Student: Which surface of the target does this nanobody cover?

Tutor: A helical face and the strands and loops beside it, on an OmpR/PhoB-type domain-containing protein from an unclassified Mesorhizobium. Nothing here has been made or tested; structures and outcomes alike are computed.

Student: The target sequence is: MIACPLCKAAVGVPALADLLVSRGIRGLEASILGAVWKGKGMPVSTERLFDAMYADDPDGGPSPTRMYLTFNKALARLNSLLDGSGVSVIAVGFRQGYRLALSMGE

The starting nanobody, numbered sequentially, is: DVQLVESGGGSVQAGGSLRLSCAASGKYTNFLVMGWFRQAPGKEREGVAAGSSDGSTTYYADSVKGRFTVSLDNAENTVYLQMNSLKPEDTALYYCAANQVDGDPGVASEFYLYWGQGTQVTVSS

Computed backbone of the complex, before any changes:
């Protein structure tokens, strides 16, 4: 069963906006988190994440190699900023997308 | 913190075999792309072999095709490099590299975010 983070009655799941402010999540990291949040627990493809990261870039973003390097760094930093929050962004598998993971108690 | 630790290096005569291992430790839960690079004295670091975590995509440098095999053990968060028919030209410091994001294995070294400290392989004639 897939649960919407905003619709789940789980204790300690914060609203996205509160999480962004309290953890100082901005820029590309915020774009990534926002995109996976919209996935409602379903995997979000790397392509959709790149679209979110570069939505306001008139050139569509940097080269593909640079996009992956930037994403790698941004994802690592995002999960560092989320440490201890009960929320993280995890890969489902090679080319299987990314989703929210909830590590709080049941 | 993610750490990659290589092991299995050593000295061997030409024609011999070695198996390198690279184990991840720390807070890492998933590698999606892992690879091996090498650097001989006075030369630039070069990609040797790489693979995706599901085994669907692999890369081998032309100089090692048919002799080296990369494999991953997702349960142990470990990548291996089986090196057969070793030549003196394979002498180098071998580095493990990895990413938590998907991408094309075999892209330049600048693509990889996580690196080990290296293990020495010496092949004598």
């Amino acid at each position: 069963m897939i649960a919407c983070p905003l619709c789940k009655a789980a204790v300690g799941v914060p609203a996205l906006a509160d999480l962004l402010v309290s953890r100082g999540i901005r820029g590309l990291e915020a774009s990534i988190l926002g995109a996976v949040w919209k996935g409602k627990g379903m995997p979000v493809s790397t392509e959709r994440l790149f679209d979110a990261m570069y939505a306001d870039d008139p050139d569509g973003g940097p080269s593909p190699t640079r996009m992956y390097l930037t994403f790698n760094k941004a994802l690592a930093r995002l999960n560092s900023l989320l440490d201890g929050s009960g929320v993280s962004v995890i890969a489902v598998g090679f080319r299987q997308g990314y989703r929210l993971a909830l590590s709080m108690g049941e | 913190d993610v750490q990659l630790v290589e092991s299995g290096g050593g000295s061997v005569q030409a024609g011999g075999s070695l198996r390198l291992s690279c184990a991840a430790s720390g807070k890492y839960t998933n590698f999606l792309v892992m690879g091996w690079f090498r650097q001989a004295p006075g030369k630039e670091r070069e990609g040797v072999a790489a693979g995706s975590s599901d085994g669907s995509t692999t890369y081998y440098a032309d100089s090692v095709k048919g002799r080296f095999t990369v494999s991953l053990d997702n349960a142990e968060n470990t990548v291996y490099l089986q090196m057969n028919s070793l030549k003196p030209e394979d002498t180098a410091l071998y580095y493990c590299a990895a990413n938590q994001v998907d991408g094309d294995p075999g892209v330049a070294s600048e693509f990889y975010l996580y690196w080990g400290q290296g293990t020495q392989v010496t092949v004598s004639s």

Where do they meet?

Tutor: CDR1 reaches target D83, A91 and F94, and CDR2 also rests on F94. CDR3 spans the helix around target N72 and reaches T46, R95 and Y98.

Student: What happens with D to W at position 54 and D to M at position 102?

Tutor: Predicted affinity decreases sharply. Binder D54 lay against target F94, while D102 hydrogen-bonded to target T46 and Y98. Methionine cannot replace that polar side chain, and tryptophan adds bulk, but the variant has no reliable pose, so neither can be singled out.

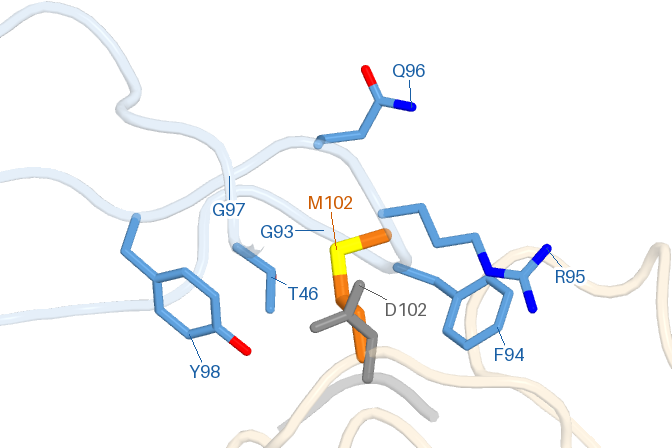
D to M at position 102, overlaid on the earlier pose near target T46, R95 and Y98, with the old side chain gray, the new orange and target residues blue. Only one of the repeated predictions is pictured each time, with dashes for its possible hydrogen bonds; the description keeps to bonds found in a majority of the models.

Student: And Q to Y at position 100 with G to Y at position 103?

Tutor: This is a better predicted binder and becomes the running best. Both CDR3 positions only grazed the target. Now Y100 packs against target L75 and makes backbone hydrogen bonds to N72 and Y98, while Y103 meets target Y68. Binder E110 and F111 also settle onto the helix, though N99 loses its bond to N72. The rings plausibly cover exposed hydrophobic surface, but their contributions are inseparable.

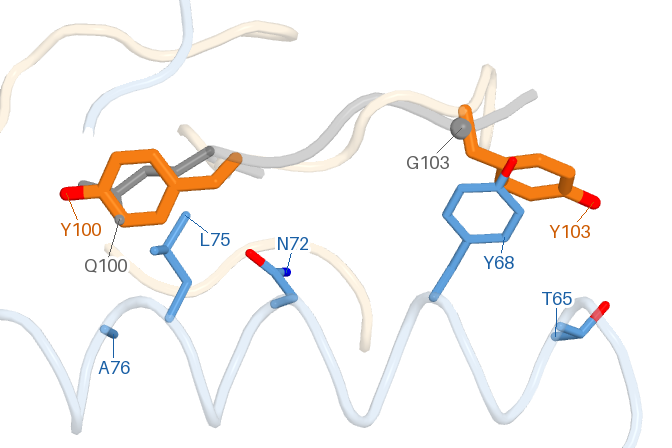
Q to Y at position 100 and G to Y at position 103, with target Y68, N72 and L75.

Student: From there, D to E at position 102 with Y to F at position 103?

Tutor: The calculation disfavors the pair. E102 keeps the bond to target T46, and F103, lacking the hydroxyl, touches target N72 as well as Y68. However, binder Y100 loses its backbone bond to N72 and E110 leaves target L69, suggesting that CDR3 shifts.

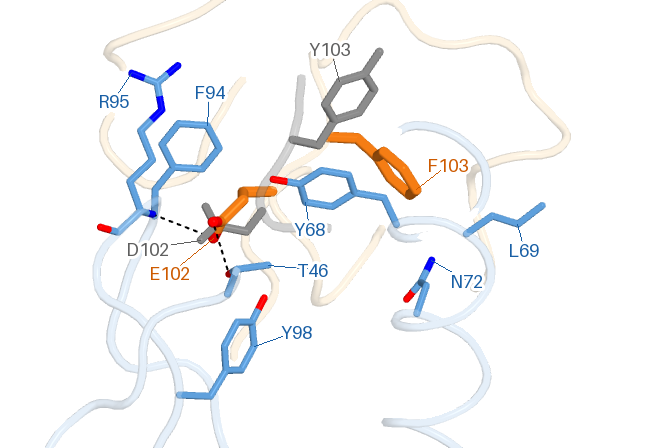
D to E at position 102 and Y to F at position 103, with target T46, Y68 and N72.

Student: In CDR2, S to D at position 52 with D to G at position 54?

Tutor: That variant is inferior by the score. D52 still meets target F94, but glycine at 54 hardly reaches it. Losing cover on this ring, or moving a charge against it, could be responsible.

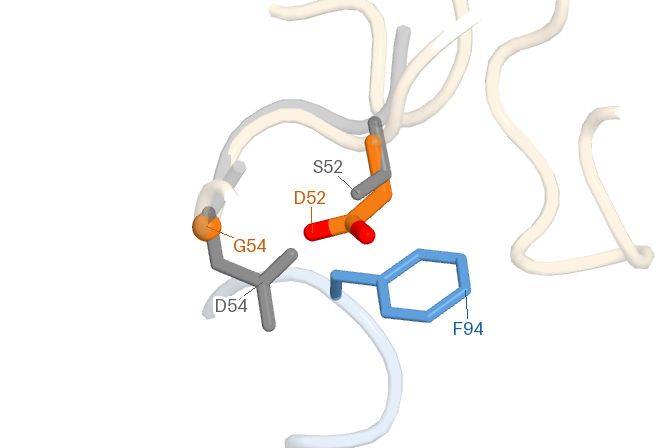
S to D at position 52 and D to G at position 54, with target F94.

Student: What about G to E at position 106?

Tutor: Predicted affinity decreases. Neither residue makes lasting contact with the target, yet the Y100 and E110 contacts with N72 and L69 slip again. Perhaps CDR3 needs glycine's flexibility here.

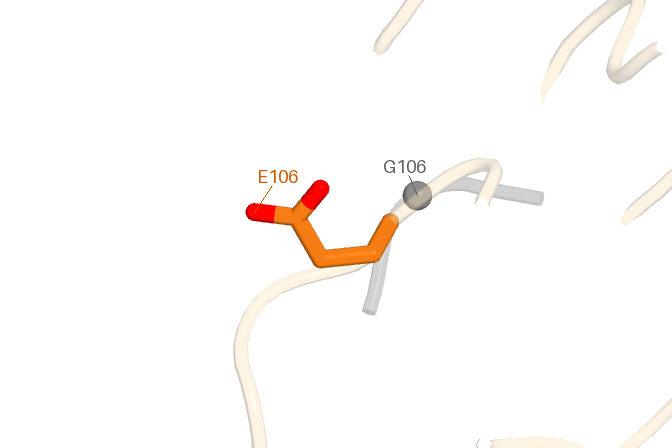
G to E at position 106, with no target residue close enough to draw.

Student: N to V at position 99?

Tutor: It gives a much poorer predicted binder. Both residues merely brush target N72, but binder Y100 loses its hold on N72 and L75, and F111 leaves target T65. A branched, nonpolar side chain may distort the base of CDR3.

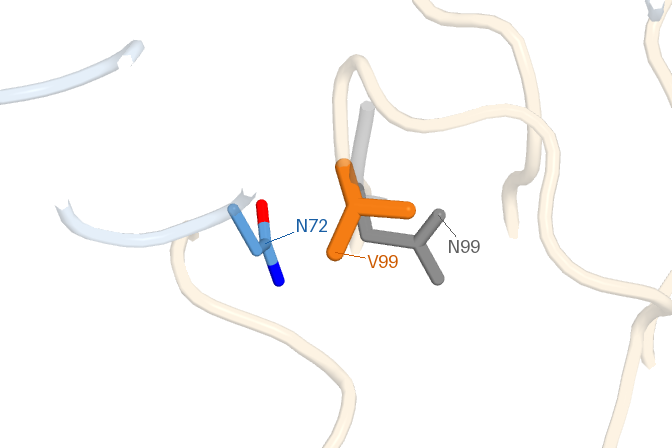
N to V at position 99, with target N72.

Student: In CDR1, N to M at position 30?

Tutor: The running best stays ahead, as the calculation disfavors methionine. N30 lightly touched target I90 and A91; M30 only skims A91. A longer hydrophobic chain apparently finds nothing to fill at this strand.

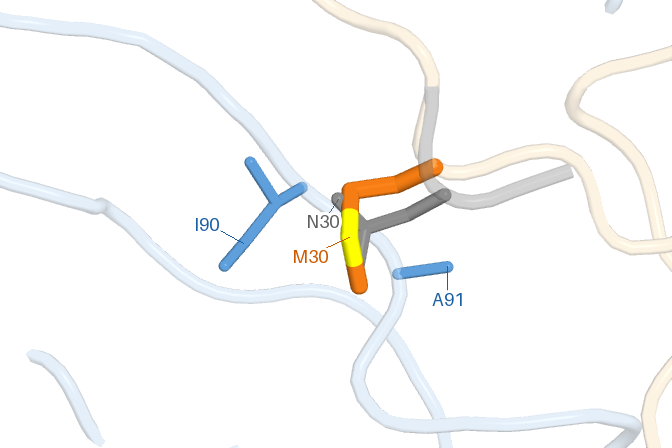
N to M at position 30, with target I90 and A91.

Student: V to D at position 107?

Tutor: Predicted affinity increases, and the edit is carried forward. Neither side chain at this CDR3 position stays in contact with the target, so contacts do not explain the gain. Aspartate may simply suit a solvent-facing site.

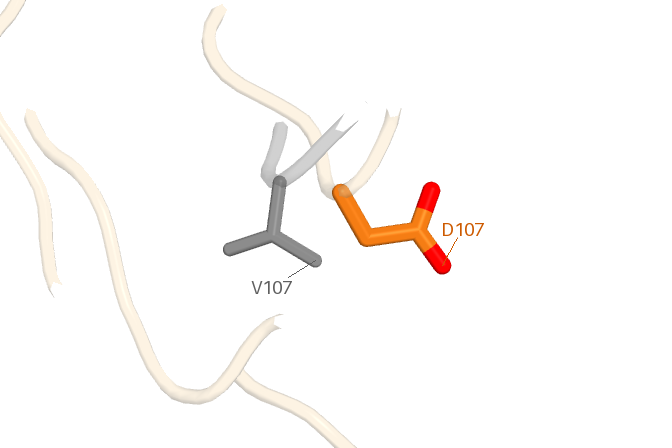
V to D at position 107, with no target residue close enough to draw.

Student: How does D to E at position 102 fare alone?

Tutor: It is inferior by the score. Glutamate keeps the bond to target T46 and adds contacts with F94 and the R95 backbone. Since the charge is unchanged, the extra length probably fits less well, despite touching more.

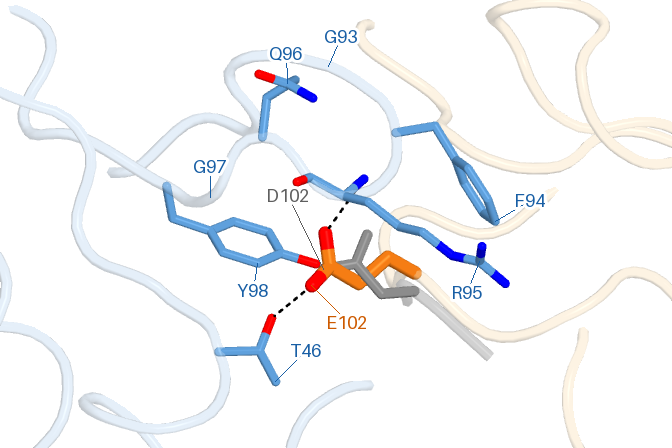
D to E at position 102, with target T46, F94 and R95.

Student: Then N to E at position 30 with D to S at position 102?

Tutor: The calculation strongly disfavors them. E30 stays as loosely placed as asparagine. S102 meets target F94 and R95 but loses the bond to T46, and binder V101 leaves target Y68. The missing carboxylate is a likely cause, although E30 may contribute.

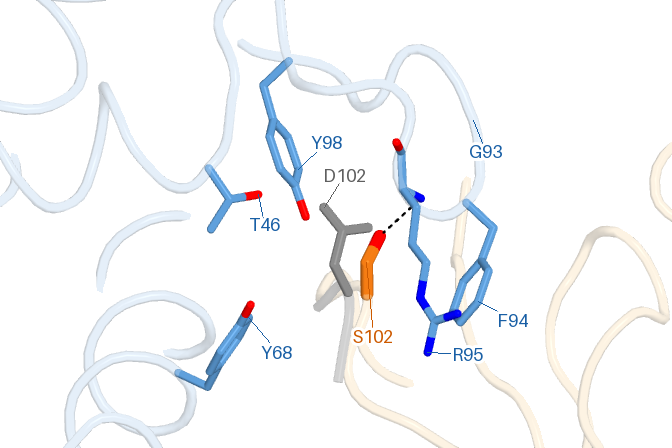
D to S at position 102, with target T46, F94 and R95.

Student: Y to H at position 103?

Tutor: This is a poorer predicted binder. Histidine still lies against target Y68, but binder Y100 leaves target L75, and binder D104 loses its salt bridge to R95. The smaller, more polar ring may support the loop less well.

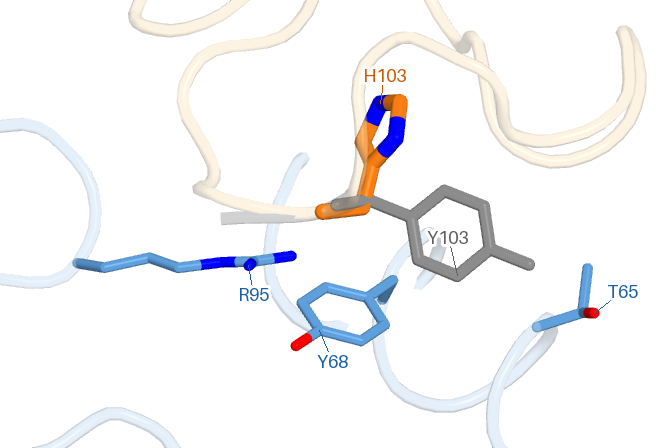
Y to H at position 103, with target T65, Y68 and R95.

Student: S to V at position 52 with D to L at position 54?

Tutor: Predicted affinity decreases steeply. V52 remains on target F94, whereas L54 moves from F94 to G93. CDR1 rearranges too, with binder L32 leaving target Y98. An aromatic target residue evidently does not guarantee that greasier neighbours will fit.

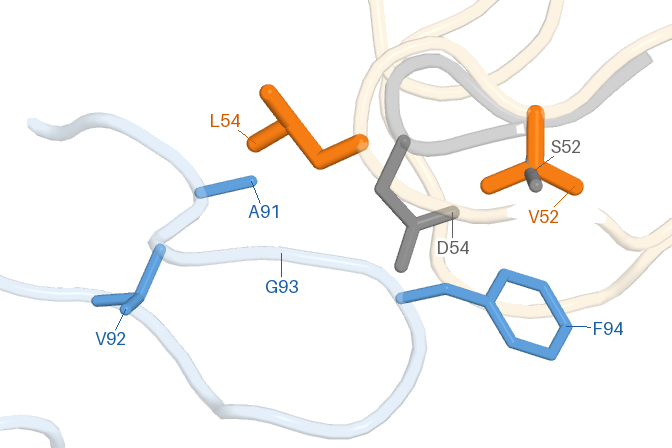
S to V at position 52 and D to L at position 54, with target G93 and F94 and the old binder overlaid on the new pose.

Student: E to D at position 110 with F to K at position 111?

Tutor: The variant is far inferior by the score. The shorter D110 scarcely reaches target L69. K111 keeps L69 but loses phenylalanine's packing on target T65 and its backbone bond to N72. This patch seems to suit reach and a hydrophobic ring.

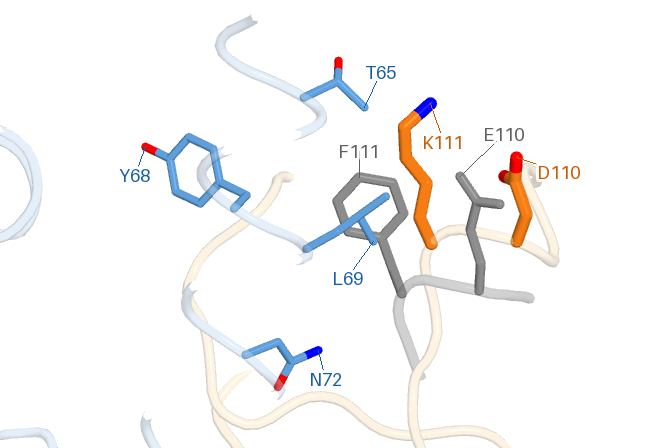
E to D at position 110 and F to K at position 111, with target T65, L69 and N72.

Student: Y to H at position 28?

Tutor: The calculation favors it, making this the running best. Tyrosine in CDR1 rested on target N79 and S88. Histidine keeps N79 and trades S88 for a hydrogen bond to target D83, whose carboxylate is a natural partner for a ring NH.

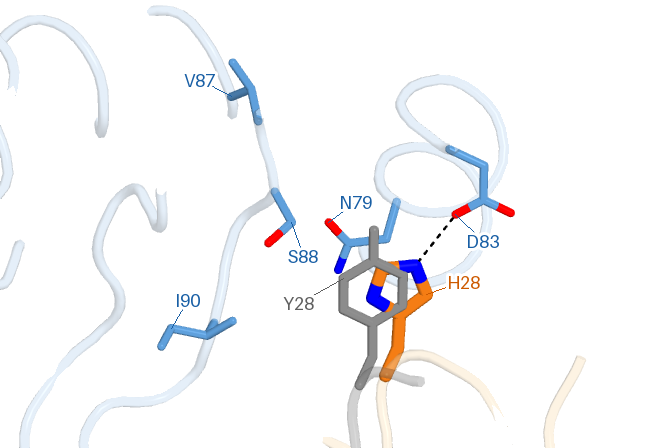
Y to H at position 28, with target N79, D83 and S88.

Student: L to Q at position 32 with D to L at position 104?

Tutor: Together they make a far poorer predicted binder. L32 packed against target A91, G93, F94 and Y98; glutamine packs only on A91, though it bonds to the F94 backbone. L104 gives up the salt bridge to target R95, and binder H28 loses D83. Either edit could be costly.

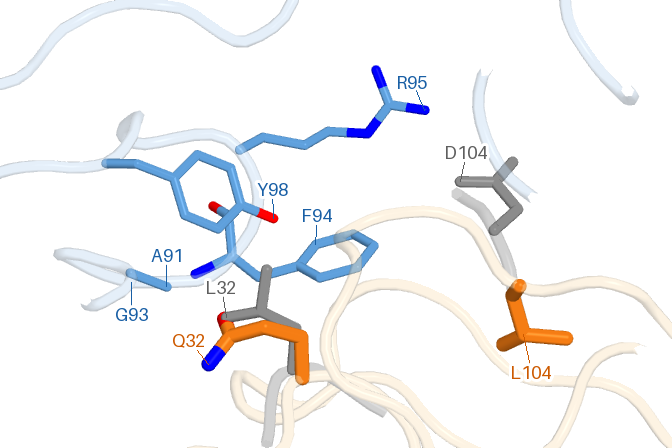
L to Q at position 32 and D to L at position 104, with target A91, F94, R95 and Y98.

Student: And N to S at position 99, again with D to L at position 104?

Tutor: This pair is superior by the score, and both edits join the running best. Serine hydrogen-bonds to target N72, which asparagine only brushed, and binder F111 gains target Y68. L104 loses the salt bridge and just grazes target F94. Neither edit earns sole credit, but that bridge looks dispensable, which points to Q32 in the previous variant.

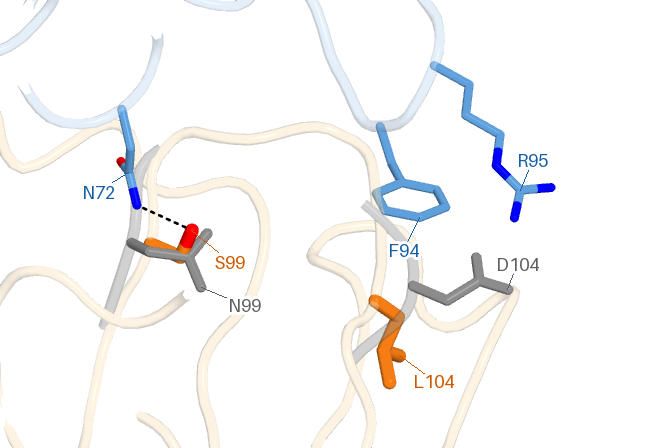
N to S at position 99 and D to L at position 104, with target N72, F94 and R95.

Student: S to L at position 53?

Tutor: Predicted affinity decreases. Serine lightly touched target F94; leucine makes no lasting contact, and neighbouring D54 comes off that ring. The added bulk may displace CDR2.

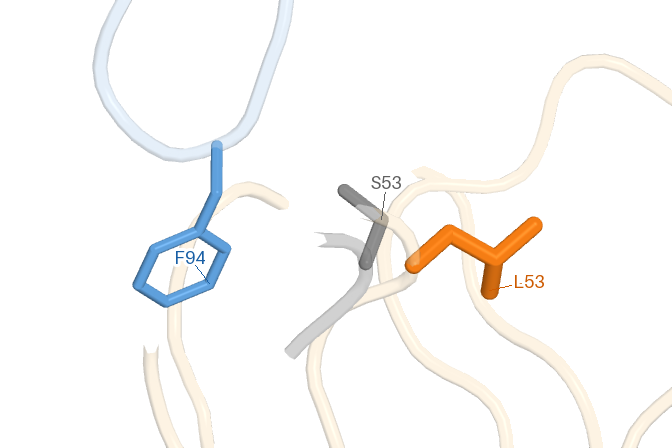
S to L at position 53, with target F94.

Student: L to Y at position 32?

Tutor: It is heavily disfavored by the calculation. Tyrosine keeps leucine's partners and adds hydrogen bonds to the backbone of target V92, G93 and G97, while binder V33 loses F94. The contacts alone explain this poorly; burying a large, polar-tipped ring may strain a site suited to leucine.

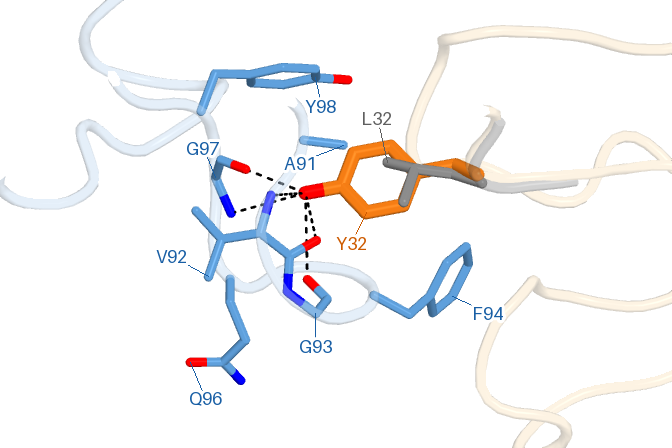
L to Y at position 32, with target V92, G93, F94 and G97.

Student: Which design is best overall?

Tutor: The one carrying H28, S99, Y100, Y103, L104 and D107, a far better predicted binder than the start, with a confidently modelled interface.

Its sequence is: DVQLVESGGGSVQAGGSLRLSCAASGKHTNFLVMGWFRQAPGKEREGVAAGSSDGSTTYYADSVKGRFTVSLDNAENTVYLQMNSLKPEDTALYYCAASYVDYLPGDASEFYLYWGQGTQVTVSS

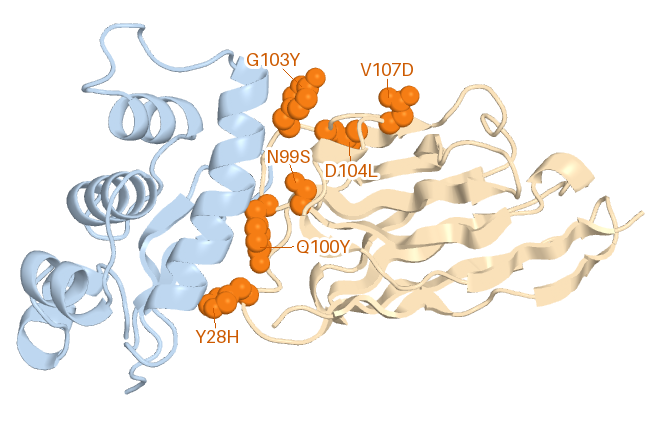
The final complex, with the target pale blue, the binder pale orange and side chains that differ from the start as orange spheres.

Student: So what does this target want from a binder?

Tutor: Along the target helix, the predictions favor aromatic rings at binder positions 100, 103 and 111, covering L75, Y68 and L69, with glutamate at 110. They favor fitted polar groups: histidine at 28 for target D83, asparagine at 30 for the A91 backbone, serine at 99 for N72 and aspartate at 102 for T46. Around target F94, they favor leucine at 32 and small polar residues at 52 to 54. Away from the interface, they prefer glycine at 106 and aspartate at 107.

They disfavor hydrophobic bulk in CDR2, valine at 99, a longer side chain at 102 and larger or more polar replacements at 32. Extra contacts alone do not ensure higher predicted affinity.